# Side-chain swaps in a minibinder against a TfoX N-terminal domain-containing protein

The target is a bacterial TfoX N-terminal domain-containing protein.

Target sequence: MAKFFSLTWAFEAFEDSPTFFTKRMFGGLAAYVEGKMVLVIFENPDDREYRGKVYNFDLWNGILLPLERKVHATLINDFPELINHPVLPKWLYLPMSNEYFETTIETISSLIAKNDPRFGIYPQTKTSKKLKKKK

Starting binder sequence: GKSVLYEDFEEEIKSYSPEIRRELAKILDELGKEVFNYNSSIEESAKYFRELFQVAKDNGLDELKDMLLEHAQFKFADHPDLVKEFEKEFLN

The two are predicted to dock like this:
């Protein structure tokens, strides 16, 4: 684990879980709990352009929330500062530059710690396939 | 500099033969450029993923296949049929 991430405080509410682990994912750090990828931190500032459009926030400097589209409406209603990620629009994103960044992420982390079913996706691995097949 | 995508795989790859490591590093460098390019192409990204999967399949690298599938699921979250194609072609 060579790269230092300053945003790992985002995992504090659930990192003591016996099922917690992390993996590197596209230069970010993905957190897993209960077999789901629930939160990915990215700390790559100064990248604001995608497919000819320039955004007023960094595209890979903040928190990405892997989740299913069916939960978007309720999450955006609860947390209006969340946006669809411009590159990965199936998932929700909060750039670090947002004024509610710390408060919103602390609340979301607490919800993840309580196993709120809106957060996370199951990765497609041998272990994930076994869990899905059991039901 | 060094591709951030290569760093995701470095711990797994470091135990592979030098020839396999060099081949994977080359493809991961190109995929990293494509994925983070301002004009990113889904077709070009998929091409490089297929190349990586093929190396893993040809060399029996099962852990790498799993890592590649998870990365593809991440990258192509809005294109699930493409991820199913990768799984069908390379993981069984």
């Amino acid at each position: 684990m060579a790269k230092f991430f300053s945003l790992t405080w985002a995992f504090e509410a659930f990192e003591d879980s016996p099922t917690f682990f992390t993996k590197r994912m596209f230069g970010g750090l993905a957190a897993y709990v209960e077999g789901k990828m629930v939160l990915v931190i990215f700390e790559n500032p100064d990248d604001r352009e995608y497919r000819g459009k320039v955004y007023n926030f960094d595209l890979w400097n903040g928190i990405l929330l892997p989740l299913e589209r069916k939960v978007h409406a309720t999450l955006i209603n609860d947390f209006p500062e969340l946006i669809n990620h411009p590159v990965l629009p199936k998932w929700l994103y909060l750039p670090m530059s947002n004024e509610y960044f710390e408060t919103t992420i602390e609340t979301i982390s607490s919800l993840i710690a309580k196993n709120d079913p809106r957060f996370g996706i199951y990765p497609q691995t041998k272990t994930s396939k076994k869990l899905k097949k059991k039901k | 500099g060094k591709s951030v995508l290569y760093e995701d795989f470095e711990e797994e790859i470091k135990s592979y033969s030098p020839e396999i490591r060099r081949e994977l590093a080359k493809i991961l460098d190109e995929l990293g450029k494509e994925v983070f390019n301002y004009n990113s192409s889904i077709e070009e990204s998929a091409k490089y993923f297929r190349e990586l999967f093929q190396v893993a399949k040809d060399n029996g690298l099962d852990e790498l296949k799993d890592m590649l599938l998870e990365h593809a699921q991440f990258k192509f979250a809005d294109h699930p049929d493409l991820v199913k194609e990768f799984e069908k072609e390379f993981l069984n």

All structures and binding changes described here are computational predictions, not experimental observations.

1. The swap H71M replaces a histidine in binder helix 4 that rests against target M25 and F26. It is predicted to be very harmful. The variant has no reliably modelled position on the target, so its contacts cannot be read. A flexible methionine may lack the shape or polarity that the ring supplies.

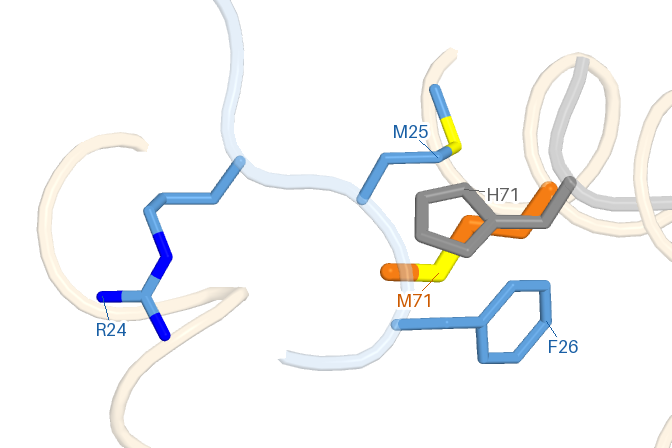
H71M is shown by target R24, M25 and F26, with the old side chain gray, the new one orange and target residues blue. The close-ups each come from a single predicted structure, whose polar contacts are dashed; a bond that most other predictions lack is treated as absent in the text.

2. D8V changes a helix 1 aspartate that touches target R24, M25 and F26 and hydrogen-bonds to the backbone of F26 and G27. Computed binding goes down sharply, and no trustworthy complex emerges. Valine's side chain cannot accept hydrogen bonds, which probably costs the binder its hold on this target loop.

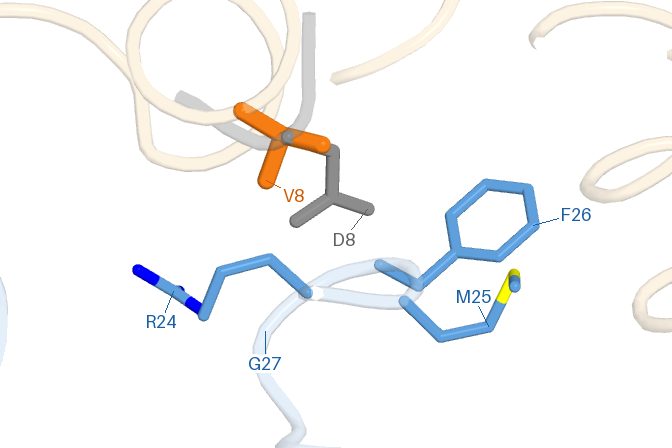
D8V is shown with target R24, M25, F26 and G27.

3. D78Y alters a binder loop residue that forms a salt bridge with target R69, lies against P89 and K90, and hydrogen-bonds to the K90 backbone. The swap is predicted to impair binding. Tyrosine hydrogen-bonds to all three residues, but the salt bridge is gone, and binder E70 and A77 lose packing on target P123 and K90, respectively. Charge pairing seems more useful here than bulk.

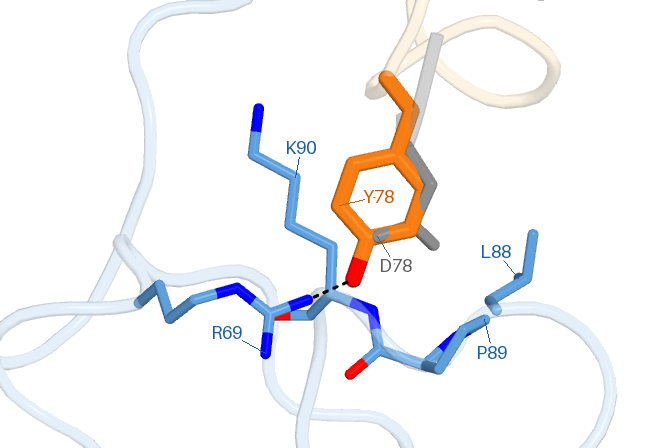
D78Y appears beside target R69, P89 and K90.

4. N39S shortens a binder loop residue that only grazes target R51 and G52. It is predicted to be harmless. Serine settles against R51 without evident benefit, suggesting that this contact matters little. The starting design remains the parent, the design on which each new swap is made.

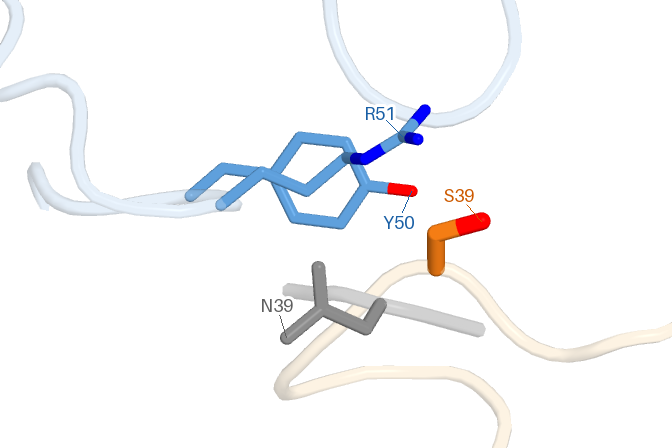
N39S is shown near target Y50 and R51, with the old binder overlaid on the new pose.

5. D62L removes a charge from helix 4, at a position with no lasting target contact. Computed binding is essentially unchanged, and the swap is not kept. Leucine finds no steady partner either, so its hydrophobic surface presumably adds nothing to the interface.

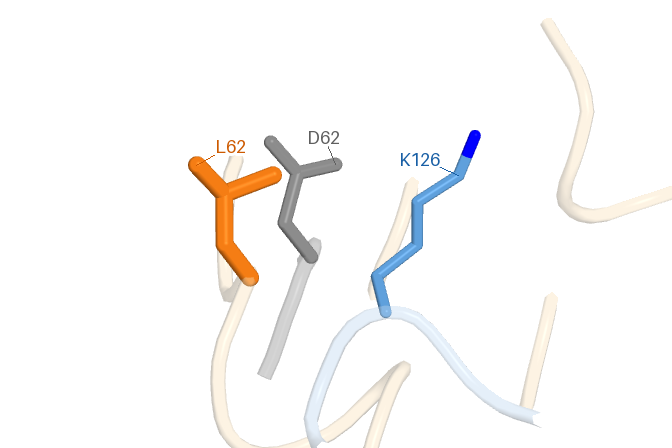
D62L is drawn with target K126.

6. F74Y adds a hydroxyl to a helix 4 ring nestled among target M25, F26, M37, F42, L64, L88 and W91. This is expected to reduce affinity greatly. The binder can no longer be placed with confidence. The pocket is hydrophobic, and the hydroxyl probably crowds it or gives up water without finding a good hydrogen-bond partner.

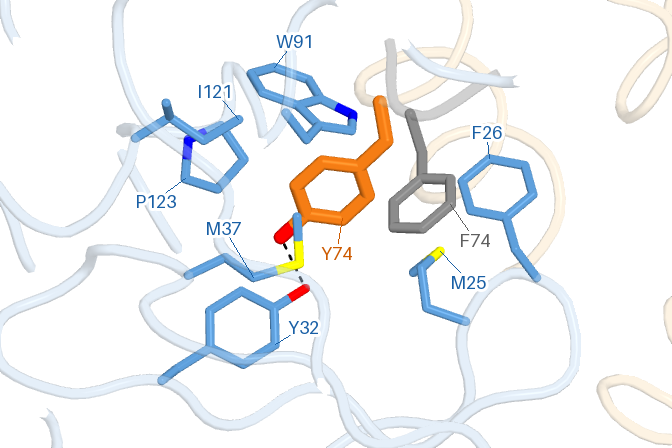
F74Y is shown among target M25, F26, Y32, M37 and W91.

7. D8P returns to the binder aspartate that holds the backbone of target F26 and G27. The swap is predicted to be severely damaging, and the bound arrangement is again uncertain. Like valine, proline lacks the carboxylate that likely anchors this region, and it may also distort helix 1.

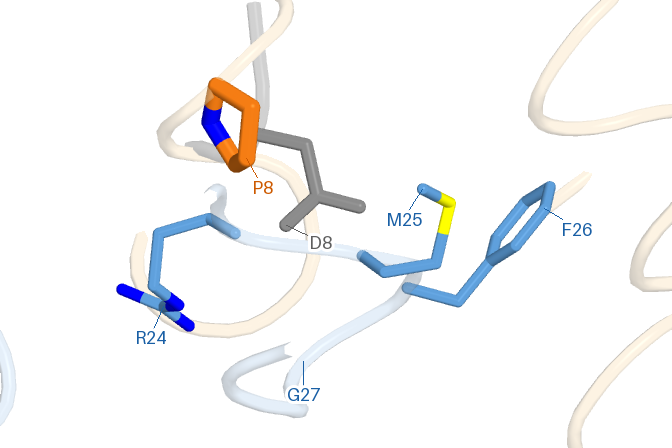
D8P appears with target R24, M25, F26 and G27.

8. L5Q puts an amide in place of a helix 1 leucine that leans on target F26. Computed binding goes down. Glutamine still reaches F26, but a polar side chain is probably a poorer cover for an aromatic ring. Keeping a contact does not guarantee keeping its value.

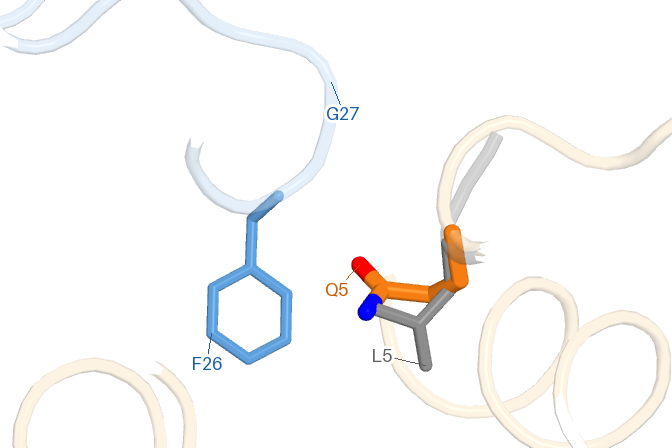
L5Q is shown beside target F26 and G27.

9. Y38A trims a binder loop residue that touches target E49 and shares a backbone-to-backbone hydrogen bond with R51. It is predicted to be highly advantageous, and this variant becomes the parent. Alanine keeps both interactions, so the contacts do not explain the gain. Possibly the loop fits more easily without the bulky ring.

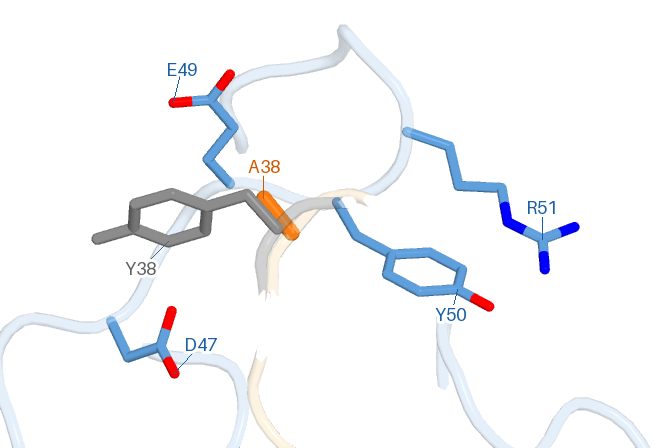
Y38A is drawn with target D47, E49, Y50 and R51.

10. V4I, made on the Y38A parent, enlarges a helix 1 residue that brushes target F26 and G27. Computed binding holds level, and the parent stays. Isoleucine skims the same residues and target N44, apparently too lightly to matter.

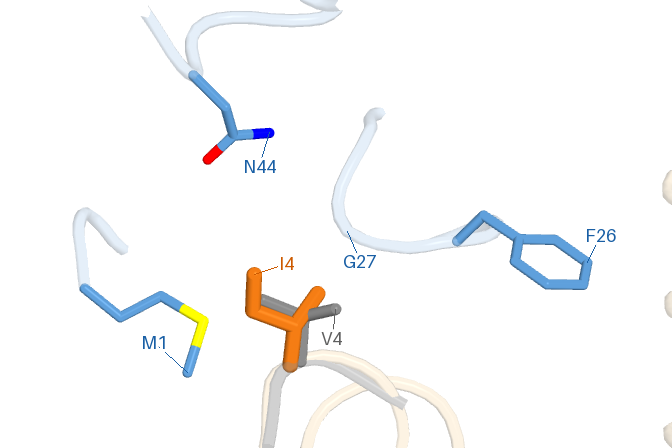
V4I appears near target M1, F26, G27 and N44.

11. E70A removes a helix 4 glutamate that pairs with the charge of target K23, hydrogen-bonds to Y32, and lies along M25 and P123. The swap is predicted to be harmful. Alanine retains only a faint touch on M25. The site likely rewards both the reach and the charged tip of glutamate.

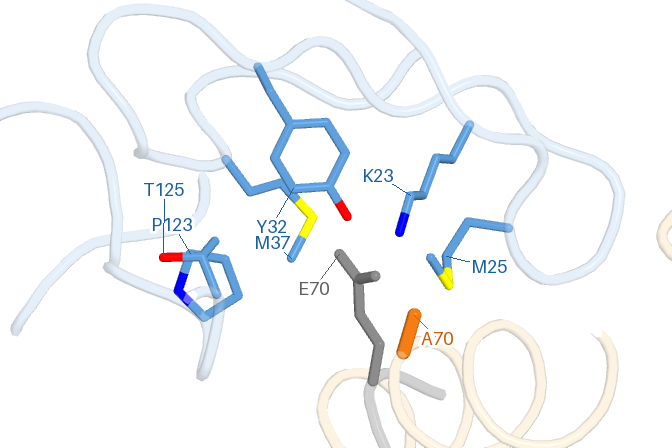
E70A is shown with target K23, M25, Y32 and P123.

12. L69F places a ring on helix 4 where leucine scarcely meets target Q124 and T125. It is predicted to be tolerated, with no clear gain, and is not kept. Phenylalanine rests on Q124, and binder H71 gains a hydrogen bond to the target F26 backbone, while binder E70 and A77 lose some packing. These changes may offset one another.

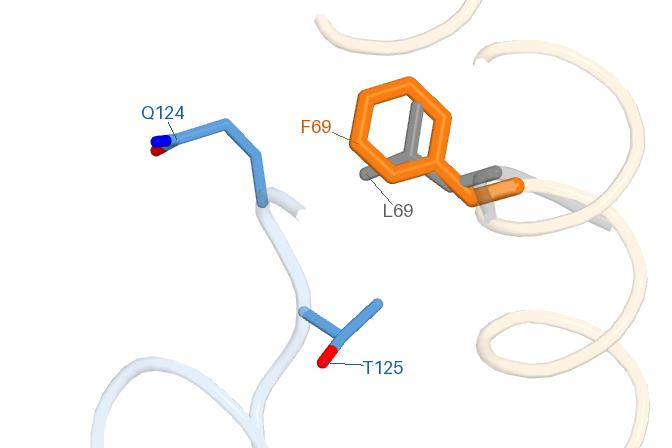
L69F is drawn beside target Q124 and T125.

13. E87L replaces a helix 5 glutamate that pairs with target K129 in the starting model but has no consistent partner in the parent. The swap is predicted to improve binding, making Y38A+E87L the parent. Leucine sits against target Q124, binder D66 gains hydrogen bonds to target T127 and the K126 backbone, and binder L91 meets target T125. A nonpolar side chain may help this whole stretch of the target settle onto the binder.

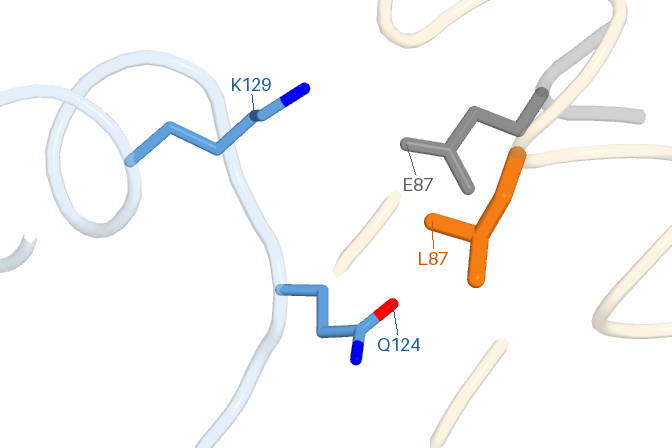
E87L appears with target Q124 and K129.

14. L69Y revisits the binder leucine that, in this parent, just grazes target Q124. Computed binding goes down steeply. Tyrosine hydrogen-bonds to Q124, and some contacts appear elsewhere, but binder D66 loses its bonds to target K126 and T127, and binder E70 leaves target M25. The hydroxyl may pull this segment out of place, although the earlier phenylalanine was tried on a different parent, so the comparison is imperfect.

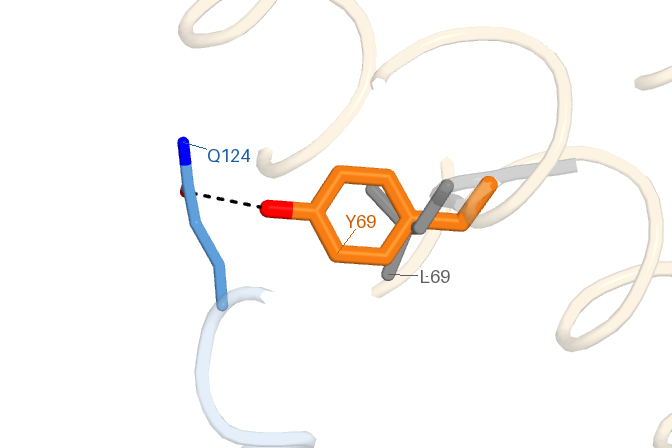
L69Y is shown next to target Q124.

15. D8V is now tried on Y38A+E87L, where the aspartate still bonds to the backbone of target F26 and G27. It is predicted to impair binding severely. This time the complex can be modelled, and valine touches only target R24. All the variants at this position point to the backbone hydrogen bonds as a likely anchor.

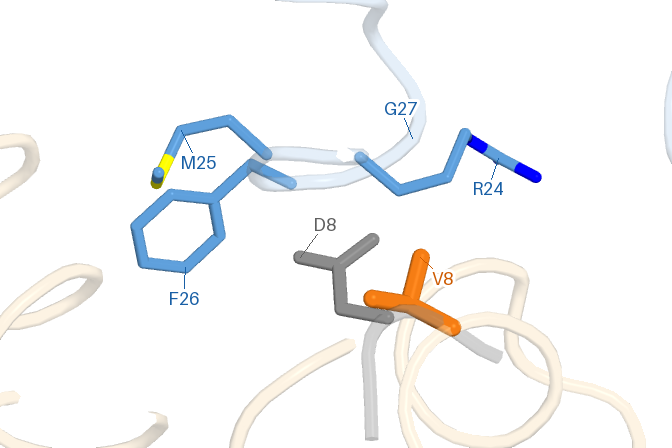
D8V is drawn beside target R24, M25, F26 and G27.

16. E7Y exchanges a helix 1 glutamate, salt-bridged to target R24, for an aromatic residue. The swap is predicted to be harmless but offers no advantage, so the parent stands. Tyrosine gives up the bridge and merely brushes target M1, suggesting that this charge pair contributes little.

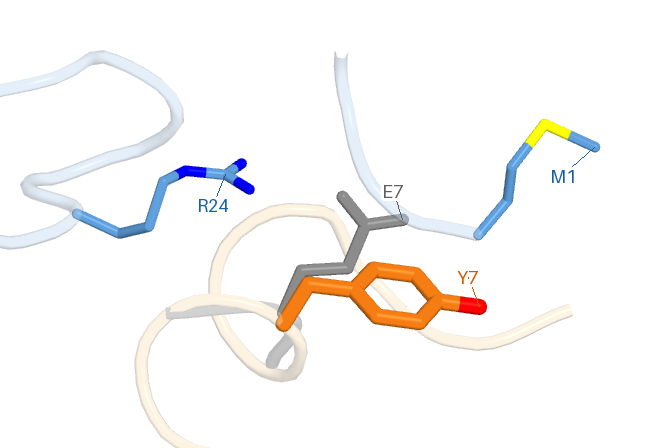
E7Y appears near target M1 and R24.

17. K75I replaces a helix 4 lysine that lies against target F26. Affinity is expected to fall greatly. Isoleucine still touches F26, but while some contacts form elsewhere, binder D66, E70 and L91 lose interactions with target T127, M37 and K129, respectively. A side chain that branches close to the backbone may shift how the helix sits, though the local contact alone does not explain the loss.

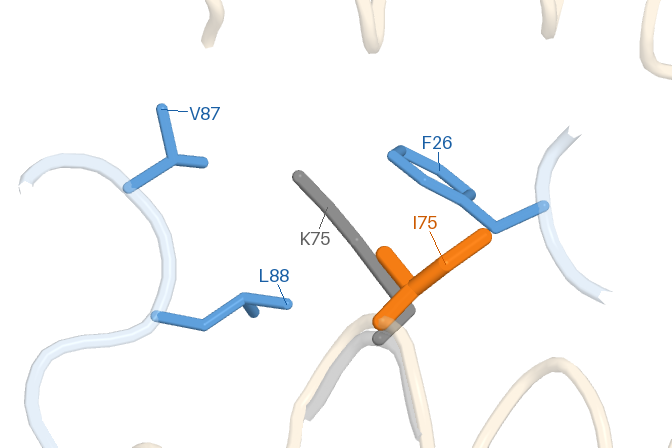
K75I is shown with target F26, V87 and L88.

18. E7D shortens the binder glutamate that pairs with target R24 while preserving its charge. Computed binding stays about the same, and the swap is set aside. Aspartate has no persistent target contact. As with tyrosine, the bridge looks dispensable, perhaps because water competes well for these charges.

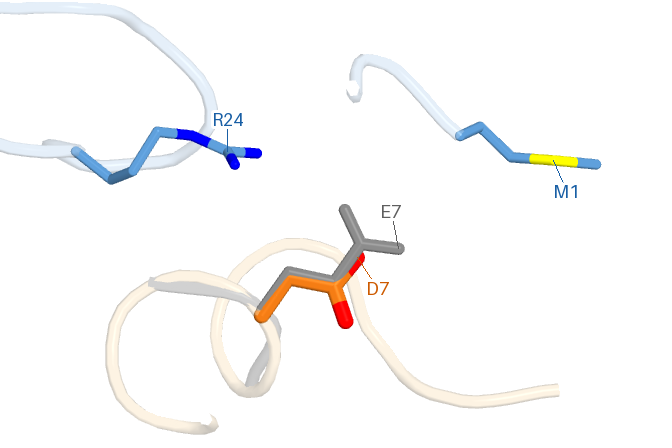
E7D is drawn with target M1 and R24.

19. F74L puts a smaller hydrophobic residue where the binder's ring fills the pocket that includes target M37, F42, L88 and W91. It is predicted to be very damaging. Leucine keeps target M25, F26, L64 and W91 and adds P66, but loses M37, F42 and L88. Binder E70 also loses packing. Taken with F74Y, this suggests that the pocket needs both the size and the nonpolar character of phenylalanine.

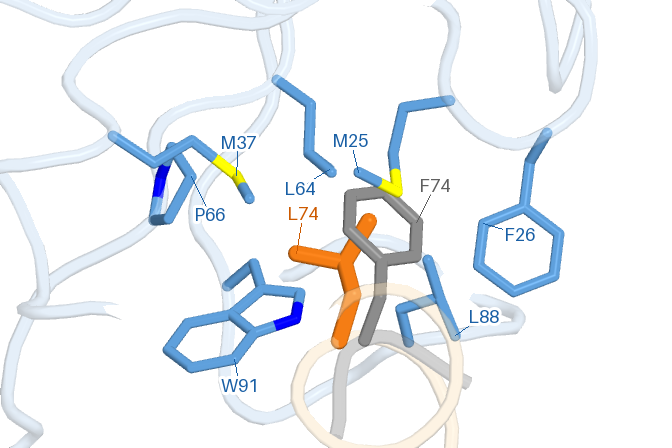
F74L appears among target M25, F26, M37, L64, P66, L88 and W91.

The best design overall is Y38A+E87L, which is predicted to bind far better than the starting design and has a confidently modelled interface.

Final binder sequence: GKSVLYEDFEEEIKSYSPEIRRELAKILDELGKEVFNANSSIEESAKYFRELFQVAKDNGLDELKDMLLEHAQFKFADHPDLVKEFLKEFLN

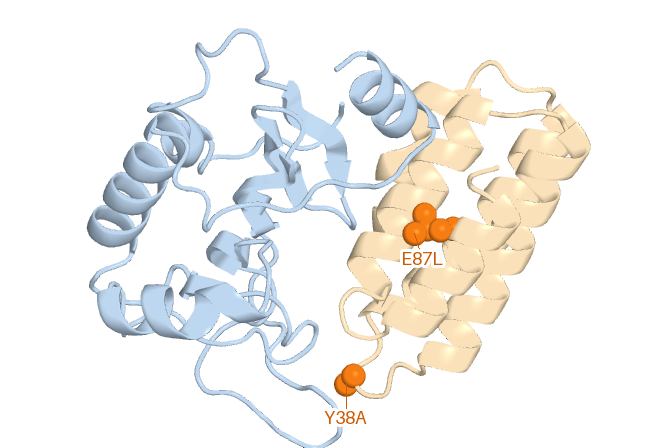
The final complex is shown with the target pale blue, the binder pale orange and the side chains changed by Y38A+E87L as orange spheres.

The predictions favor a binder built around target F26 and the adjoining hydrophobic pocket. On the binder, that means phenylalanine at 74 to fill the pocket, aspartate at 8 to hold the target backbone, and L5, H71 and K75 around the target's F26 ring. Acidic side chains at binder 70 and 78 are preferred opposite target K23 and R69. Farther out, the models favor a small alanine at binder 38 and a nonpolar leucine at 87, against target Q124.

The swaps tried at binder 4, 7, 39 and 62 make little predicted difference. The ones to avoid shrink or add a hydroxyl to binder F74, remove the carboxylates at 8, 70 or 78, make 5 polar, or place methionine at 71, isoleucine at 75 or tyrosine at 69.